# Reshaping a nanobody against an archaeal inosine-5'-monophosphate dehydrogenase

A histidine in a helix marks one edge of this site, where it met the backbone of the starting nanobody's framework. Nearby, another helix presented leucine, serine and glutamate side chains, with two aspartates in the adjoining loop. The target was an archaeal inosine-5'-monophosphate dehydrogenase, possibly just one domain of it. All structures and binding effects described here came from computation, not experiment.

Target sequence: MSALVKDYMTRKIEVVAPDDSVLSAIELMVEHDQGSVIVIDENDKVIGIFTERDVLRHYLTNQSKFLHLKVSEVMSSPVHTVPETMKVSEALGIMNKKNVRRLPVVDNDGKMIGFVSWKELFTKVPKELL

Starting nanobody: DVQLQESGGGSVQAGGSLTLSCTASGLVSNIRTMGWYRQAPGKERELIATIIRRGLTAYKDSVQGRFIITRDNTGDNTKSTVTLQMNRLKPEDTAVYYCNTVSSGDYKRTWGQGTRVTVSS

Predicted complex (target, then binder):
């Protein structure tokens, strides 16, 4: 039996809009102790991801302006999304290759339905299924 | 849902001050972010100030040091008020100002009706 993303993903979603401030995105990341936040449009489609690596990449060139910028100006896109039917081992592989700790999980219409994280997969998935 | 009530606009001469107020009611416990946007005639709406739940703020460069956004963090769970103190106003600050809230979880945004501010020379 293969471990699937749908069996281990987090369905409670905390996201930001593209025109939210960077300050708002960072606050969400700090409050939830997360290294990234997903950016969705008005149709719940995934359009980007804003990460702590994006903070490092963009802060020095923007300095005092950084916190006021829109997330869409500094986010990473396109973002790699995964279907809920993907194997956990494959999702972990993508996280490692893309150097990300979370992946948004989407339905067939590209609408975000959850996310899967490195931490939860390694702590919750039985070792023999990884 | 969240409902917003804005107040405090009007006309002032350059160099003057105005205070805008925006009170959110309804599901205010879900509000993550509050802010002010403005739209000058013929221009696109722009974000000018943001305040998050923990009280940190960010400002557009052109208002930094002149505008102060604050949020009432001691109110009850049924209302939340954000204030924009606007000092040393300039004719270029003339615009309709909109209060905005962003809720956790569903990323829902709520907009005020808009408050006109006119700064004359």
């Amino acid at each position: 039996m293969s471990a699937l993303v749908k069996d281990y993903m987090t369905r409670k979603i905390e996201v930001v809009a593209p025109d939210d401030s960077v300050l708002s995105a960072i606050e969400l990341m700090v409050e939830h102790d997360q290294g990234s936040v997903i950016v969705i449009d008005e149709n719940d489609k995934v359009i980007g991801i804003f990460t702590e690596r994006d903070v490092l990449r963009h802060y020095l060139t923007n300095q005092s302006k950084f916190l006021h910028l829109k997330v869409s100006e500094v986010m990473s896109s396109p973002v790699h999304t995964v279907p809920e039917t993907m194997k956990v081992s494959e999702a972990l592989g993508i996280m490692n290759k893309k150097n990300v700790r979370r992946l948004p999980v989407v339905d067939n219409d590209g609408k975000m339905i959850g996310f899967v994280s490195w931490k939860e997969l390694f702590t919750k998935v039985p070792k023999e299924l990884l | 849902d969240v409902q917003l009530q804005e107040s405090g606009g009007g006309s002032v001469q350059a160099g003057g001050s105005l205070t805008l107020s925006c009170t959110a009611s309804g599901l205010v416990s879900n509000i993550r972010t509050m802010g002010w946007y403005r739209q000058a005639p013929g221009k696109e709406r722009e974000l000018i100030a943001t305040i998050i739940r923990r009280g940190l703020t960010a400002y557009k460069d052109s208002v930094q040091g002149r505008f102060i956004i604050t949020r009432d963090n001691t109110g009850d769970n049924t209302k939340s008020t954000v204030t924009l103190q606007m000092n040393r106003l300039k004719p270029e600050d003339t615009a309709v100002y909109y209060c905005n809230t962003v809720s956790s979880g569903d990323y829902k945004r709520t907009w005020g009706q808009g408050t006109r501010v006119t700064v004359s020379s």

Numbering runs sequentially along each chain and follows no antibody scheme. Substituted residues always belong to the binder, and their contact partners to the target. Each trial was built on and compared with the reference, the best design up to that point.

## 1. p.Thr33Gln + p.Ile52Met

Thr33 in CDR1 hydrogen-bonded to Ser24, while Ile52 in CDR2 rested against Leu23 and Glu27. The variant scored far below the reference, and no reliable complex emerged. Either longer side chain may have crowded the target helix.

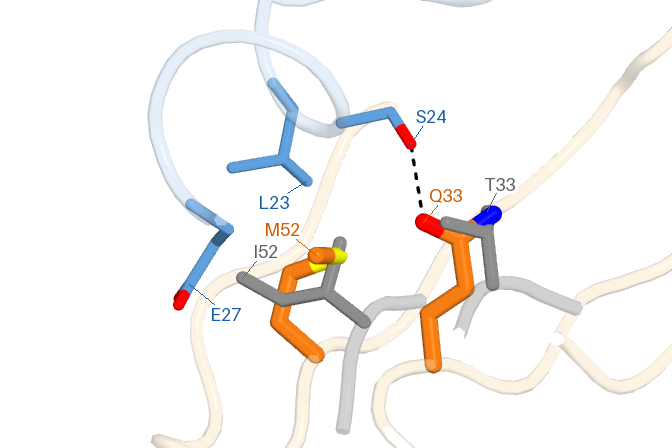
Substitutions p.Thr33Gln and p.Ile52Met beside Leu23, Ser24 and Glu27, with old side chains gray, new ones orange and target residues blue. Only one of the repeated predictions is pictured each time, with dashes for its possible hydrogen bonds; some don't hold up in repeat predictions, and the text doesn't count them.

## 2. p.Thr33Ser

Thr33 both leaned on Ser24 and hydrogen-bonded to it. With serine, computed binding hardly moved, and the reference stayed. The hydrogen bond survived without the packing, suggesting that threonine's methyl group contributed little.

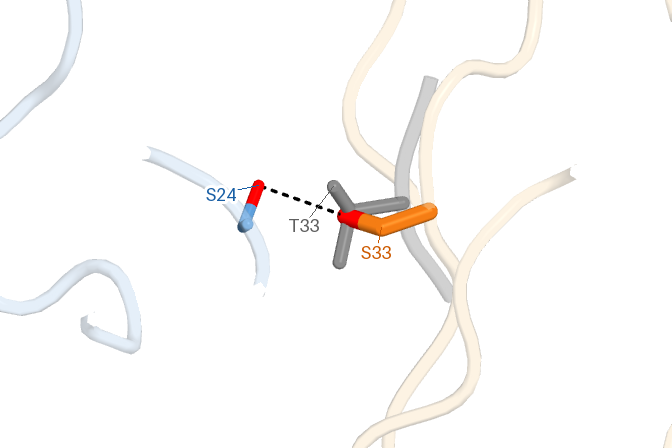
Substitution p.Thr33Ser beside target Ser24.

## 3. p.Ala58Lys + p.Tyr59Leu

In CDR2, Ala58 nestled among Leu23, Leu67 and His68, and Tyr59 grazed His68. The variant was much less likely to bind, by the model, and could not be placed reliably. A long, charged lysine probably suited this largely nonpolar niche poorly, although Leu59 may have shared the blame.

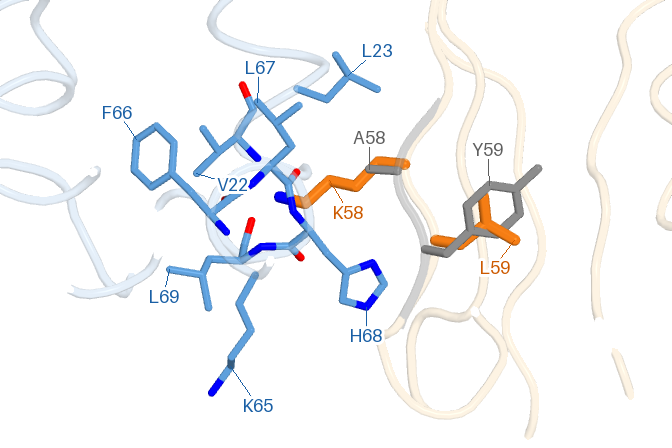
Substitutions p.Ala58Lys and p.Tyr59Leu, overlaid on the earlier pose, near target Leu23, Leu67 and His68.

## 4. p.Ile52Phe + p.Tyr59Lys

Ile52 lay against Leu23 and Glu27, whereas Tyr59 only brushed His68. Computed binding fell steeply, leaving the binder's placement uncertain. An aromatic ring may have been too bulky at 52, but this was the second setback that also removed Tyr59.

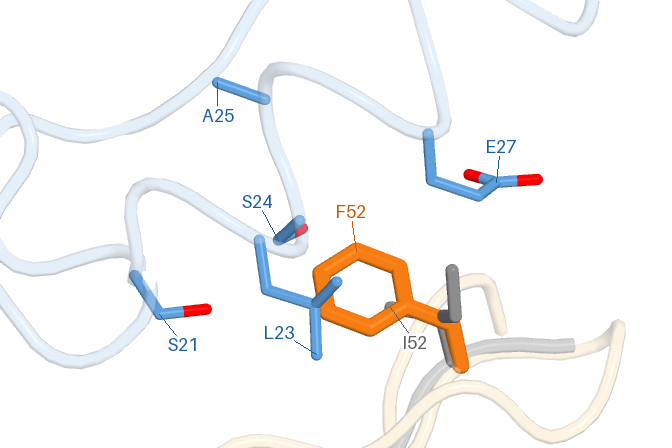
Substitution p.Ile52Phe, overlaid on the earlier pose, near target Leu23, Ser24 and Glu27.

## 5. p.Thr50Arg

Thr50 in CDR2 sat against Ser21. Arginine alone was predicted to impair binding severely and gave no dependable complex. There was probably too little room for so large a side chain.

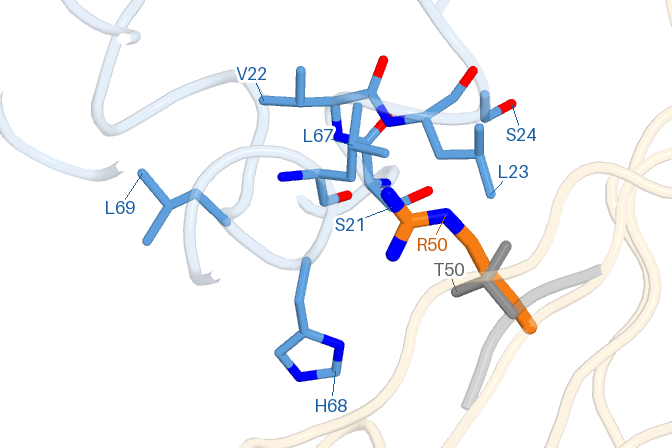
Substitution p.Thr50Arg, overlaid on the earlier pose, near target Ser21, Leu23 and His68.

## 6. p.Ile52Thr + p.Asp106Arg

Ile52 contacted Leu23 and Glu27, while Asp106 in CDR3 had no lasting partner. This pair was predicted to bind better and became the reference.

Thr52 kept both contacts and added a hydrogen bond to Glu27; Arg106 just reached Ile13. Binder Leu56 settled against Leu23, and binder Thr33 lost its hydrogen bond to Ser24. A compact hydroxyl-bearing residue plausibly suited the glutamate, and reversing the charge at 106 may have suited the acidic surface. Neither change was tested alone.

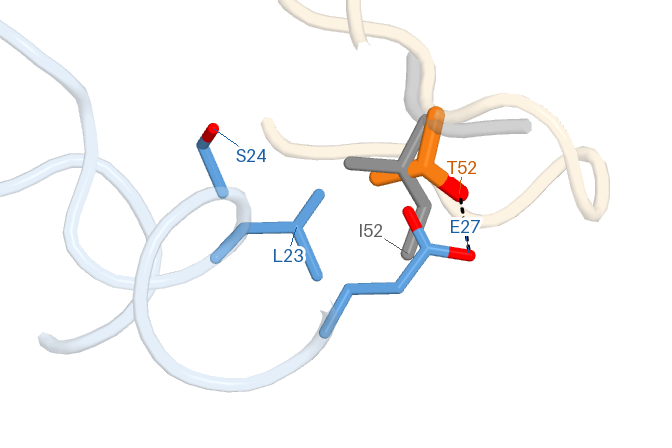
Substitution p.Ile52Thr beside target Leu23, Ser24 and Glu27.

## 7. p.Ser104Thr

Ser104 in CDR3 skimmed Glu14. The variant scored level with the reference and was set aside. Thr104 made the same marginal contact, so its extra methyl apparently offered nothing. Binder Tyr107 lost its packing against Val16 at no evident cost.

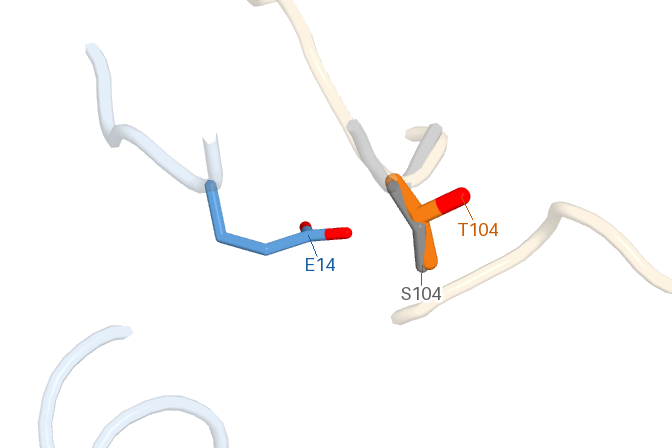
Substitution p.Ser104Thr beside target Glu14.

## 8. p.Ser29Gly

Ser29 in CDR1 made no sustained contact with the target. Predicted binding was essentially unchanged, and the reference stood. Glycine also found no partner, as expected away from the interface, and binder Tyr107 again parted from Val16.

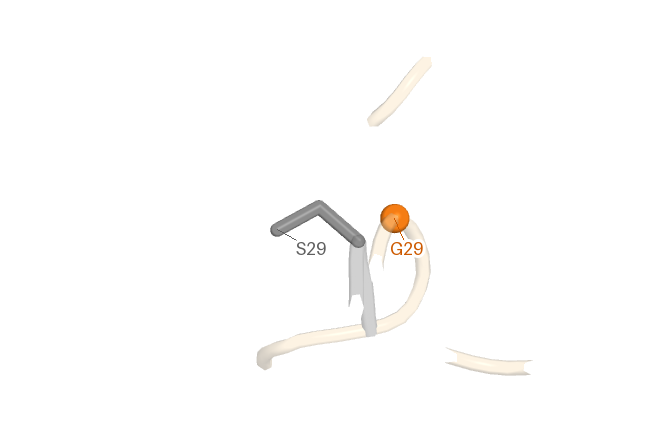
Substitution p.Ser29Gly, with no target residue close enough to draw.

## 9. p.Arg53Ser + p.Thr57Pro

In CDR2, Arg53 lightly touched Glu27 and Glu31, and Thr57 grazed Leu23. The variant was predicted to bind far worse, with no trustworthy placement. Those slight contacts hardly explained the loss; proline may have distorted the backbone, or the glutamates may have favored a nearby positive charge.

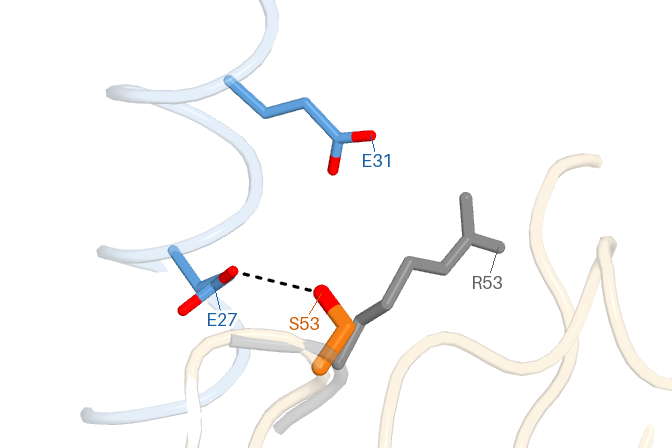
Substitution p.Arg53Ser near target Glu27 and Glu31.

## 10. p.Thr50Asp

By now, Thr50 only brushed Ser21 and Leu23. Computed binding went up with aspartate, which was carried into the new reference.

Asp50 hydrogen-bonded to Ser21. Binder Arg32 gained a salt bridge to Asp20, while binder Leu56 lost its packing on Leu23. The gain belonged to this one substitution, probably because a short carboxylate could accept a bond from the serine hydroxyl where arginine had seemed too large.

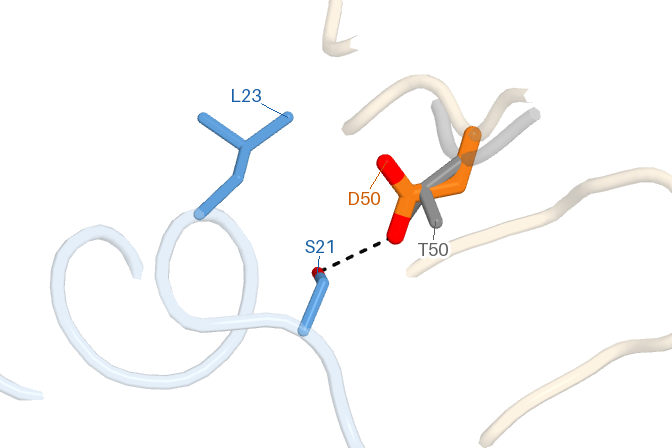
Substitution p.Thr50Asp beside target Ser21 and Leu23.

## 11. p.Thr33Glu + p.Arg54His

Thr33 rested on Ser24, and Arg54 in CDR2 formed a salt bridge with Glu27. Together the substitutions were predicted to impair binding greatly.

Yet Glu33 hydrogen-bonded to Ser21 and Ser24, and both His54 and binder Thr52 did so to Glu27. The salt bridges from binder positions 54 and 32, however, were gone. Shedding a positive charge while adding a negative one near an acidic surface probably outweighed the new hydrogen bonds.

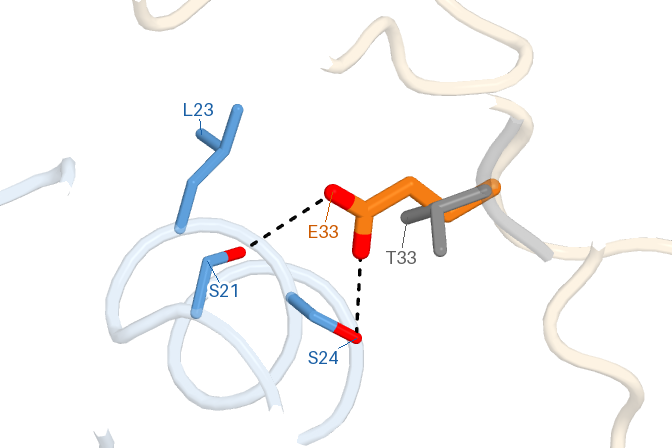
Substitution p.Thr33Glu beside target Ser21, Leu23 and Ser24.

## 12. p.Thr33Pro + p.Val102Ala

Thr33 lay against Ser24, while Val102 in CDR3 just reached Asp20. The variant scored above the reference and replaced it.

Pro33 contacted both Ser24 and Glu27, and the backbone of Ala102 hydrogen-bonded to Ser24. Binder Asp61 gained a salt bridge to Lys65, although binder Arg32 lost interactions with Asp20, Ser24 and Leu28. The compact pair may have let the loops fit the helix more closely, but their contributions could not be separated.

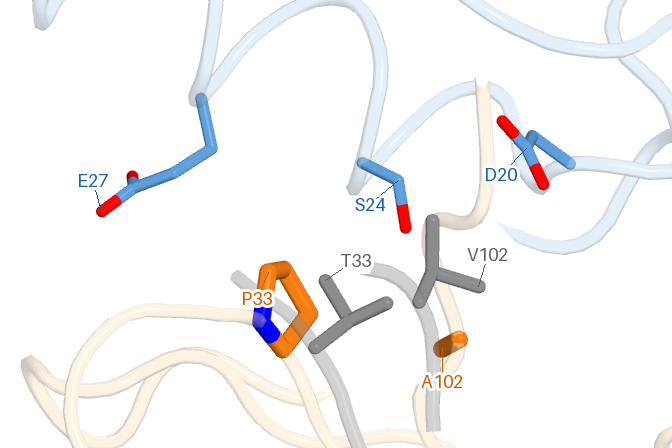
Substitutions p.Thr33Pro and p.Val102Ala beside target Asp20, Ser24 and Glu27.

## 13. p.Thr52Lys + p.Leu56Phe

Thr52 sat against Leu23 and Glu27, and Leu56 in CDR2 skimmed Leu23. Computed binding dropped sharply, and no convincing complex formed. Lysine could in principle have paired with Glu27, but like methionine and phenylalanine it may have overfilled position 52. Phe56 could also have interfered.

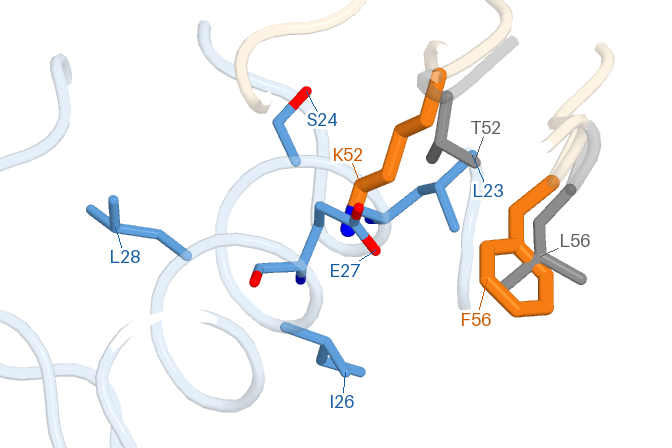
Substitutions p.Thr52Lys and p.Leu56Phe, overlaid on the earlier pose, near target Leu23, Ser24 and Glu27.

## 14. p.Arg53Ser + p.Ser103Asp

Arg53 now formed a salt bridge with Glu31, while Ser103 in CDR3 brushed Asp20 and Ser24. By the model, the variant was less likely to bind.

Ser53 merely grazed Glu27, and Asp103 brought its negative charge close to Asp20. Salt bridges from binder Asp61 to Lys65 and binder Arg106 to Asp44 also disappeared. Lost attraction and added repulsion were both plausible causes.

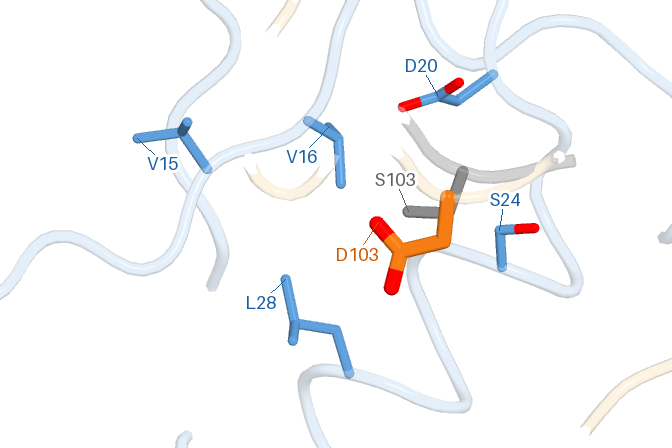
Substitution p.Ser103Asp near target Asp20 and Ser24.

## 15. p.Asp50Ser + p.Gly105Leu

Asp50 hydrogen-bonded to Ser21, and Gly105 in CDR3 skirted Val15, Val16, Ala17 and Asp20. The pair scored below the reference.

Leu105 found nonpolar partners in Ile13 and Val15, but Ser50 lost the hydrogen bond and binder Arg106 lost its bridge to Asp44. Given trial 10, removing Asp50 was a likely cause, though leucine may also have disturbed its loop.

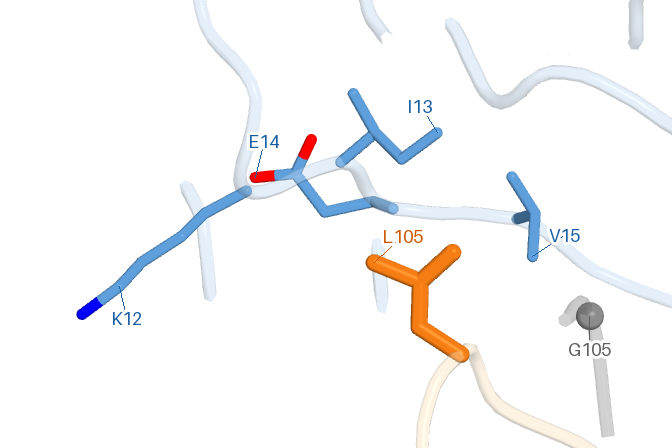
Substitution p.Gly105Leu, with the old binder overlaid on the new pose, near target Ile13 and Val15.

## 16. p.Arg54Asn + p.Ala58Phe

Arg54 paired with Glu27, and Ala58 fitted among Leu23, Leu67 and His68. The variant was predicted to bind much worse and had no reliable placement. Asparagine removed the charge facing the glutamate, and phenylalanine probably overfilled the alanine's niche; either could have sufficed.

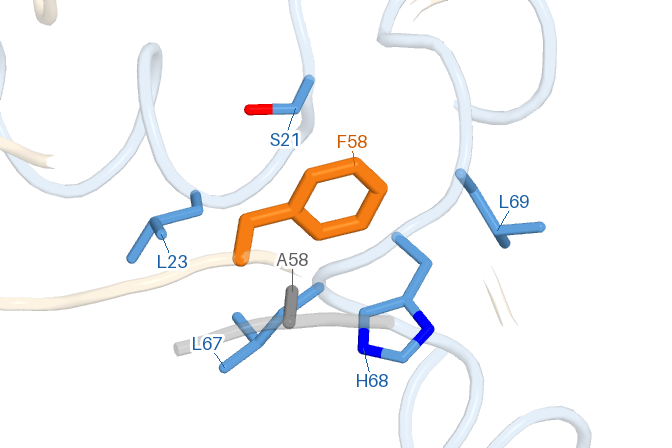
Substitution p.Ala58Phe near target Leu23, Leu67 and His68.

## 17. p.Leu56Ile

Leu56 had only glancing contact with Leu23. Isoleucine left computed binding about the same and was not retained. It pressed more closely on Leu23, while binder Arg106 lost its bridge to Asp44. Either these effects cancelled or neither mattered much.

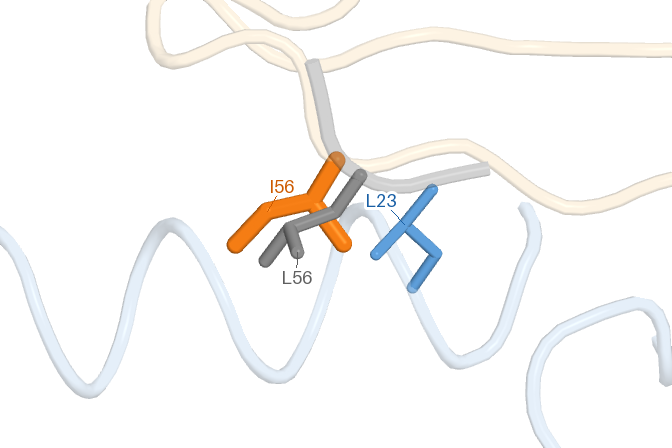
Substitution p.Leu56Ile beside target Leu23.

## The final design

The best design came from trial 12 and carried p.Thr33Pro + p.Thr50Asp + p.Ile52Thr + p.Val102Ala + p.Asp106Arg. It scored far above the starting nanobody, although its predicted interface was only moderately confident.

Final sequence: DVQLQESGGGSVQAGGSLTLSCTASGLVSNIRPMGWYRQAPGKERELIADITRRGLTAYKDSVQGRFIITRDNTGDNTKSTVTLQMNRLKPEDTAVYYCNTASSGRYKRTWGQGTRVTVSS

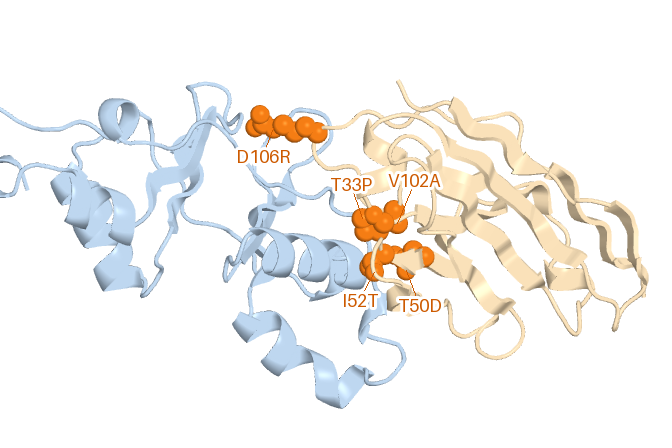
The final complex, with the target pale blue, the binder pale orange and side chains differing from the start as orange spheres.

## What the target wants from a binder

The predictions favored compact binder residues around the target's Leu23–Glu27 helical stretch: Pro33 against Ser24 and Glu27, Thr52 against Leu23 and Glu27, Ala58 among Leu23, Leu67 and His68, and Ala102 offering its backbone to Ser24. Binder Asp50, hydrogen-bonded to Ser21, was the only improvement traced to a single substitution.

Around this core, the favored design met target acids with binder arginines: Arg53 with Glu31, Arg54 with Glu27, Arg106 with Asp44, and Arg109 with Asp19 and Asp20. Its framework held His68 through Leu47 and Lys60, and Lys65 through Asp61. The contacts of Arg109 and the framework were never tested by substitution.

The predictions disfavored long or bulky side chains at binder positions 33, 50, 52 and 58, removal of Arg53 or Arg54, and an acid at 103 beside target Asp20. Apart from arginine at 50, these warnings rested on paired substitutions and remain inferences.